# Designing a nanobody against Cas2

The target is the CRISPR-associated endoribonuclease Cas2 from Eubacteriales. The binding site spans a largely nonpolar face of β-strands, a neighbouring helix and nearby loops.

Target sequence: MRVIVFFDLPVLTESNRREYRTFRKFLIKSGFMMVQESVYCKLAQNSSVADIVVDNIKKNKPPEGLVQVLRVTEKQYNKMDFIVGEIIYVQ

Starting nanobody, the first lead: QVQLQESGGGLVQAGGSLRLSCAASGSTVANKVVTWYRQAPGKQREWVATMFRLNLTFYASSVEGRFTLSRDNAKNTVYLQMNSLKPEDTAVYYCNLVANAREYWGQGTQVTVSS

The two are predicted to dock like this:
Amino acid sequence: MRVIVFFDLPVLTESNRREYRTFRKFLIKSGFMMVQESVYCKLAQNSSVADIVVDNIKKNKPPEGLVQVLRVTEKQYNKMDFIVGEIIYVQ
Amino acid sequence: QVQLQESGGGLVQAGGSLRLSCAASGSTVANKVVTWYRQAPGKQREWVATMFRLNLTFYASSVEGRFTLSRDNAKNTVYLQMNSLKPEDTAVYYCNLVANAREYWGQGTQVTVSS
């Protein structure tokens, strides 16, 4: 399964921008890959591993903004195609 | 003030189709995360589908291949095309928009699928 984290964080102040960068670095160091701006994905072998991944996100959430998590199966995820420089819409 | 209005629900026979609409005001739907949820009586709210920026879309396994999420930026409206409807699809359907670091919800539209 895949754990998809997506967020909408404020970027108006320098503190906001610092917290944005900090959260993005945390996701990358935690093994997330960027799918698109503010949307990151990590493979989890099973539901128990996914729970640990989500708990780690909760412990590292930014002080402001919205952070959401969606869990999808590999079948659901594999319907997405990405071509460099283009977006393929998955129906 | 951001507002969402769902429409297009109703009564339909099993195997039929409906198209739900979520019209937004106070925010654009373009480049926003839009999600449909549904809630049947006595059950917890269930995730149905999410569309990310650039129309990247994911569906719950229970609706995959039957439901299609799309948006029309000119009409500032998101659509959920529901085909091959089953009685278990009976629920109130809610549109959710993420904007300004907040979630916004519509009032819901009732979908009833009879056998």

All structures and binding outcomes here are computed rather than measured. Residues are numbered sequentially along each chain, not by an antibody scheme.

## 1. F58Y

What is the predicted effect of F58Y on target recognition?

Recognition is predicted to suffer greatly. In CDR2, the binder's Phe58 rests against the target's Ile4, Tyr77 and Met80, whereas the tyrosine variant has no reliable binding pose. The added hydroxyl is probably costly to bury in this greasy patch.

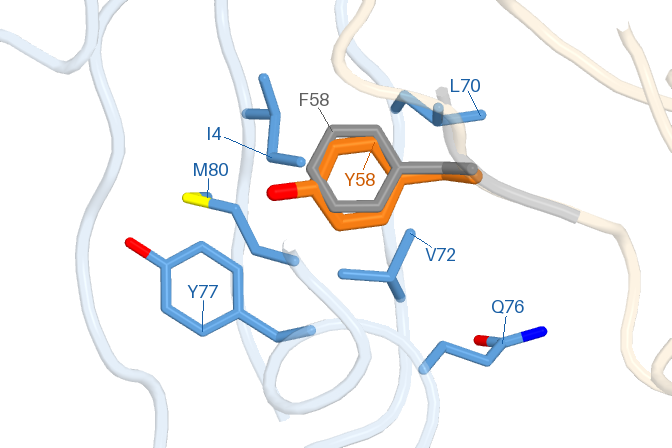
F58Y near the target's Ile4, Tyr77 and Met80, with the old side chain gray, the new one orange and target residues blue. Each close-up shows one of several predicted models, with close polar atoms joined by dashes; the text follows the consensus of the predictions, so the two can differ.

## 2. R53Y

Is R53Y a predicted upgrade?

No, a predicted downgrade. The binder's Arg53, in CDR2, hydrogen-bonds through its backbone to the target's Gln36, and tyrosine leaves the docking uncertain. Tyrosine could make the same bond, so the trouble may be its rigid ring or the lost charge.

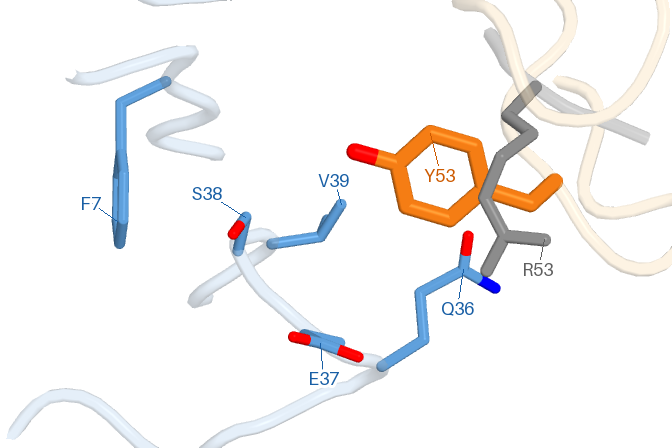
R53Y near the target's Gln36 and Glu37.

## 3. L56Y and E103Q

Predict the direction in which L56Y with E103Q shifts affinity.

Downward; predicted affinity drops sharply. The binder's Leu56 (CDR2) touches the target's Met80, while its Glu103 (CDR3) lies against Leu66 and hydrogen-bonds to Gln68. No dependable complex emerges, and this variant alone cannot show which mutation is responsible.

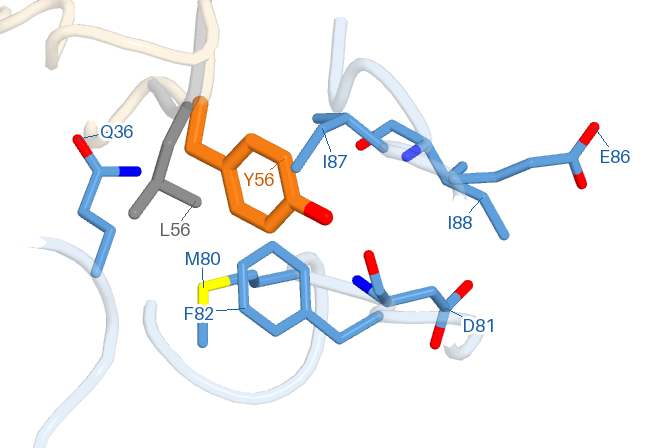
L56Y, overlaid on the lead's pose, near the target's Gln36 and Met80.

## 4. V33T and F52Y

Does the variant with V33T and F52Y enhance predicted binding?

No, it greatly reduces predicted binding. The binder's Val33 (CDR1) and Phe52 (CDR2) both meet the target's Phe6, and Phe52 also reaches Val39. The variant's placement is uncertain. Each mutation brings a hydroxyl to a nonpolar surface, a plausible cost, though their effects cannot be separated.

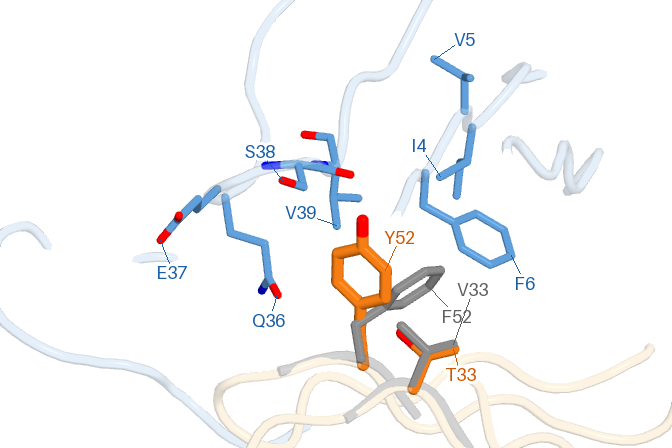
V33T and F52Y, overlaid on the lead's pose, near the target's Phe6 and Val39.

## 5. V33T and E103Q

How are V33T and E103Q together expected to affect recognition?

Recognition is expected to suffer, and the pose becomes unreliable. Threonine puts a polar group where the binder's Val33 meets the target's Phe6, and glutamine removes a charge beside the target's Leu66 and Gln68. Either could matter.

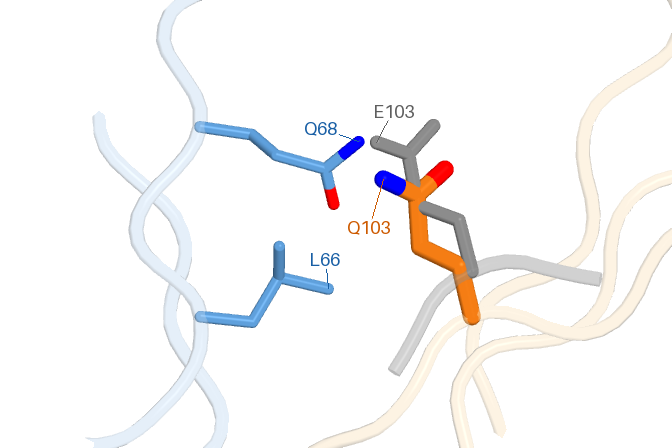
E103Q near the target's Leu66 and Gln68.

## 6. T57L

Is T57L an upgrade in the predictions?

No, more of a predicted sidegrade. The binder's Thr57, in CDR2, has no consistent target contact. Leucine reaches the target's Asp81, and the binder's Phe58 picks up Gln76, but a hydrocarbon against a charged residue probably offers little. Thr57 stays.

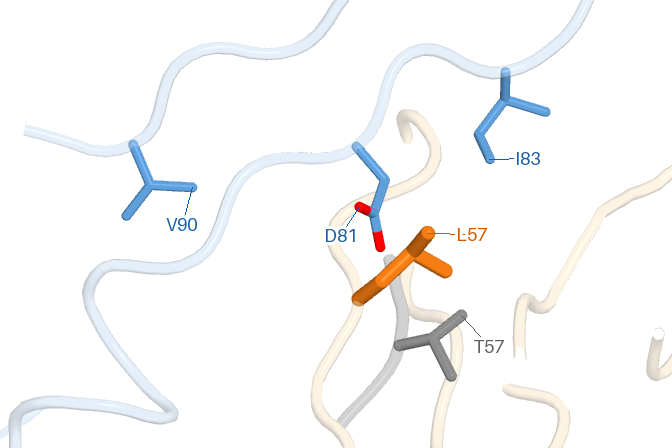
T57L near the target's Asp81 and Ile83.

## 7. F52V

Which way is F52V predicted to move affinity?

Downward; affinity likely drops. The binder's Phe52 covers the target's Phe6 and Val39, and with valine no convincing pose appears. Valine is nonpolar but short, which suggests that this position needs reach as well as greasiness.

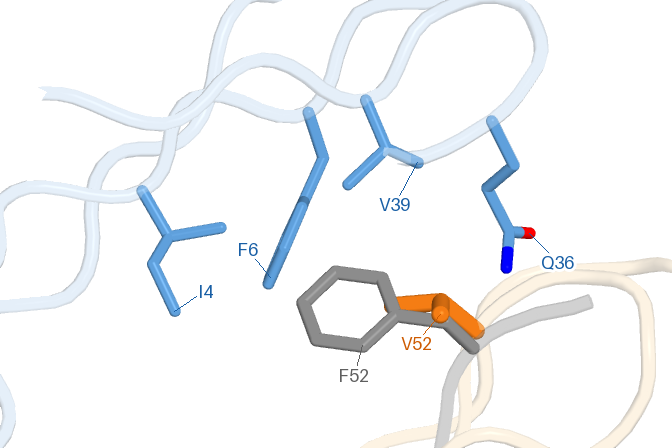
F52V near the target's Phe6 and Val39.

## 8. Y59F

Does Y59F enhance modelled binding?

No, modelled binding is about the same. At this CDR2 position, both residues hydrogen-bond through the backbone to the target's Gln76, so the hydroxyl seems dispensable. Elsewhere, the binder's Ala101 loses its packing against the target's Asp8. Tyr59 stays.

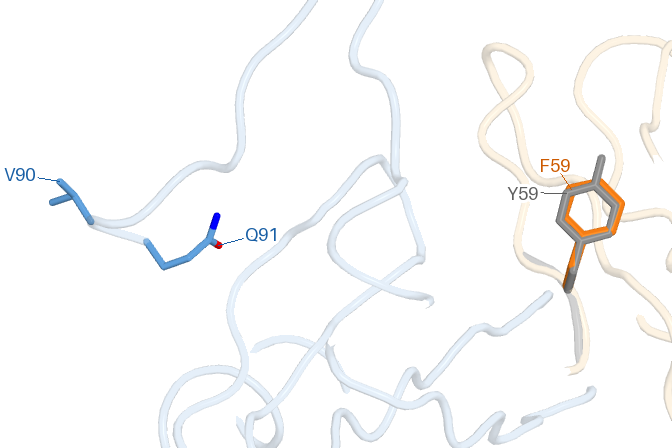
Y59F near the target's Val90 and Gln91.

## 9. R53K

What does R53K do to predicted recognition?

Predicted recognition looks essentially the same. Lysine keeps the backbone hydrogen bond to the target's Gln36. Unlike tyrosine, it is flexible and positive like arginine, which may suit the neighbourhood of the target's Glu37. The current lead keeps Arg53.

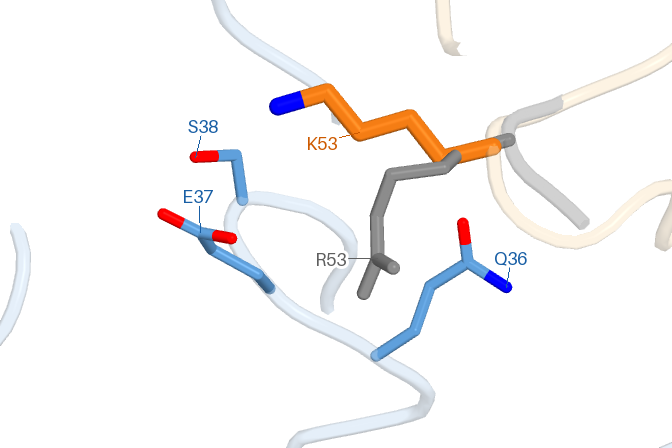
R53K near the target's Gln36, Glu37 and Ser38.

## 10. L56Y

Is L56Y alone a predicted upgrade?

No, a large predicted downgrade, with no trustworthy pose. The binder's Leu56 sits against the target's Met80, where a longer, hydroxyl-tipped ring may not fit. This mutation is enough to account for the result of variant 3.

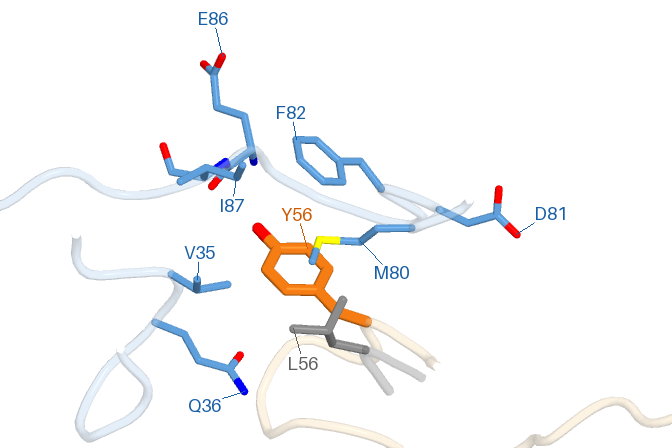
L56Y near the target's Val35, Gln36 and Met80.

## 11. A101H

Predict how A101H shifts affinity.

Upward; predicted affinity rises. In CDR3, the binder's Ala101 touches the target's Asp8 and hydrogen-bonds to it through the backbone. Histidine keeps these contacts, adds a side-chain hydrogen bond to Asp8 and extends to Leu9 and Pro10. A polar ring seems well suited to a loop offering both an acid and nonpolar surface. This variant becomes the current lead.

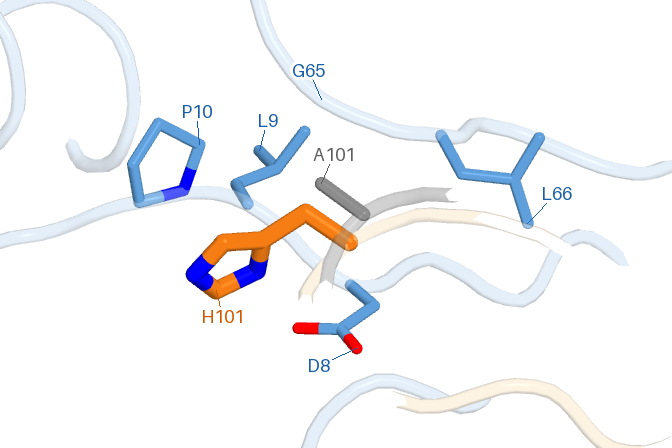
A101H near the target's Asp8, Leu9 and Pro10.

## 12. V33F and F58L

Does combining V33F and F58L enhance predicted binding?

Yes, it enhances predicted binding. Where the binder's Val33 meets only the target's Phe6, phenylalanine also reaches Phe7 and Val39. Leu58 keeps Met80 but gives up the contacts of Phe58 with Ile4, Val72 and Tyr77. The binder's Trp47, Phe52 and Arg53 gain packing against the target's Val72, Met80 and Gln36, respectively.

Growing one nonpolar side chain while shrinking another may let the surfaces settle together, though neither mutation can be credited alone. Both join His101 in the current lead.

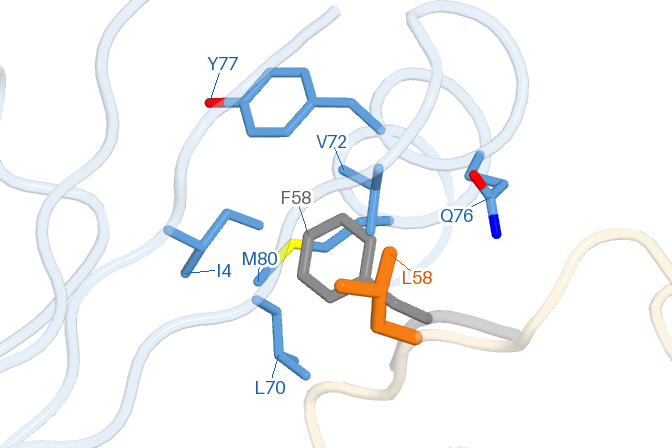
F58L near the target's Ile4, Val72, Tyr77 and Met80.

## 13. T57G

How is recognition expected to respond to T57G?

It is expected to suffer greatly, with no settled pose. The binder's Thr57 only grazes the target's Met80, so contacts do not explain the result. Since leucine was tolerated, glycine may simply make this stretch of CDR2 too flexible.

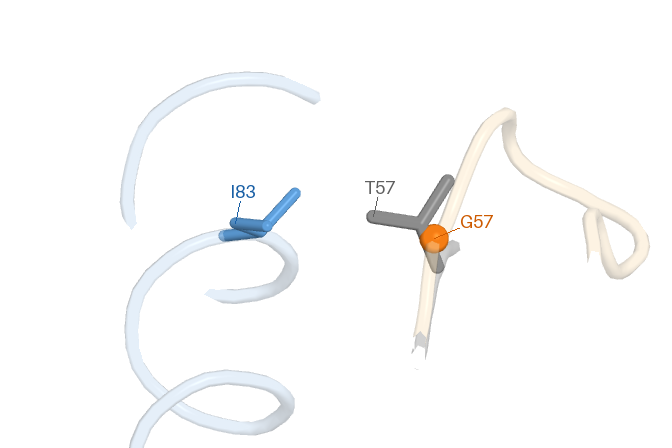
T57G, overlaid on the lead's pose, near the target's Ile83.

## 14. E103Q

Is E103Q alone a predicted upgrade?

No, a predicted sidegrade. Glutamine still lies against the target's Leu66 but loses the hydrogen bond to Gln68, which apparently contributes little. This points toward V33T as the problem in variant 5, although the lead has since changed. Glu103 stays.

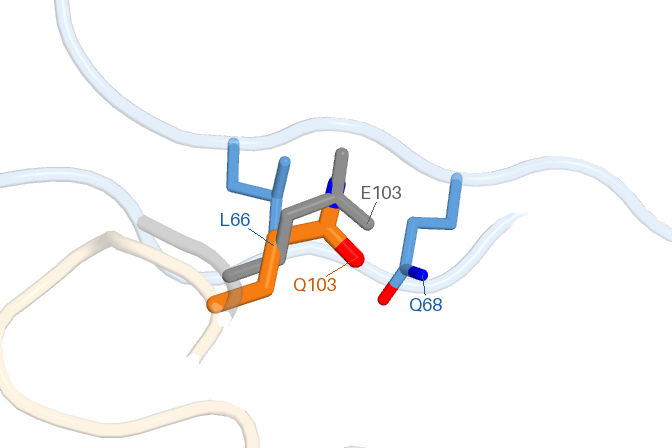
E103Q beside the target's Leu66 and Gln68.

## 15. N96Q

In which direction is N96Q predicted to shift affinity?

Upward; affinity likely rises. The binder's Asn96, in CDR3, only brushes the target's Gln68. Glutamine is one methylene longer, apparently enough to hydrogen-bond to it. The binder's Glu103 loses its own bond to Gln68, while framework Ser61 gains contact with the target's Gln76. The current lead adopts N96Q.

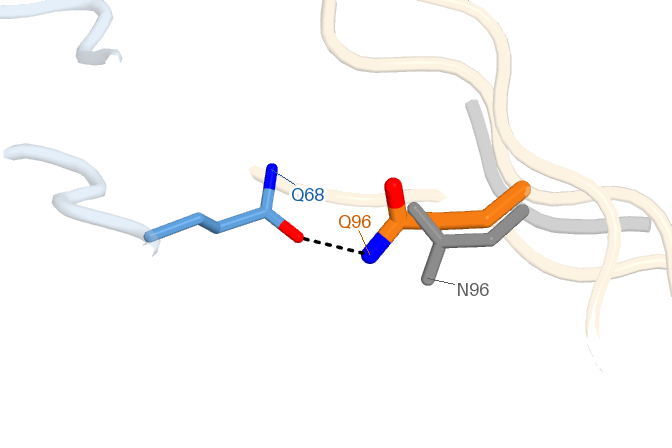
N96Q near the target's Gln68.

## 16. L54V and N55F

Does the variant with L54V and N55F enhance predicted binding?

No, it greatly reduces predicted binding. In CDR2, the binder's Leu54 has no lasting target contact, and valine only skims the target's Gln36. Phe55 touches the target's Val84, as Asn55 does. The binder's Arg53, however, loses its packing against Gln36 and a hydrogen bond to the backbone of Glu37. The pair may distort the loop, but their separate roles are unknown, and neither is kept.

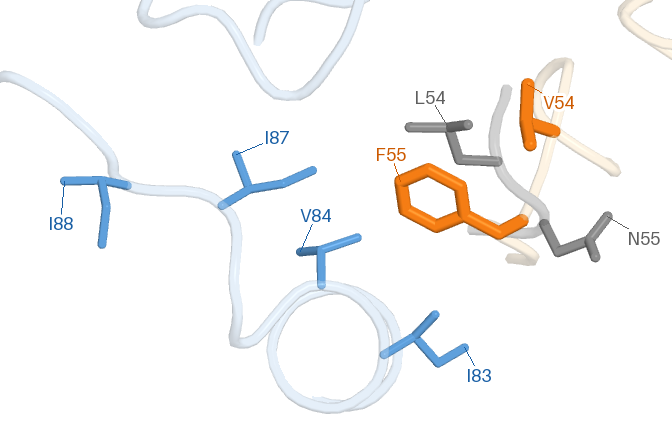
L54V and N55F near the target's Ile83, Val84 and Ile87.

## What this target wants from a binder

The best design carries V33F, F58L, N96Q and A101H. It has a confidently modelled interface and is predicted to bind far better than the starting nanobody.

Final sequence: QVQLQESGGGLVQAGGSLRLSCAASGSTVANKFVTWYRQAPGKQREWVATMFRLNLTLYASSVEGRFTLSRDNAKNTVYLQMNSLKPEDTAVYYCQLVANHREYWGQGTQVTVSS

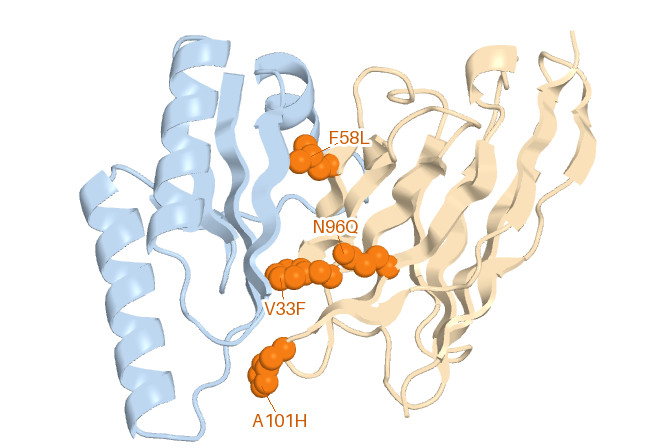
The final complex, with the target pale blue, the binder pale orange and the side chains that differ from the start as orange spheres.

The predictions favor a nonpolar core. The binder's Phe33 and Phe52 cover the target's Phe6 and Val39, its Leu56 and Leu58 meet Met80, and its Trp47 lies against Leu70 and Val72.

Around that core, they favor polar side chains long enough to reach a partner: His101 for the target's Asp8, Gln96 for Gln68, and a flexible, positive residue at binder position 53 beside Gln36 and Glu37. The binder's Glu64 keeps a salt bridge to the target's Lys79, though it was never varied. Binder positions 59 and 103 tolerate conservative changes.

The predictions disfavor tyrosine at binder positions 53, 56 and 58, valine at 52, glycine at 57, and L54V combined with N55F. Hydroxyls at 33 and 52 also look unfavorable, although they were only tried alongside other mutations.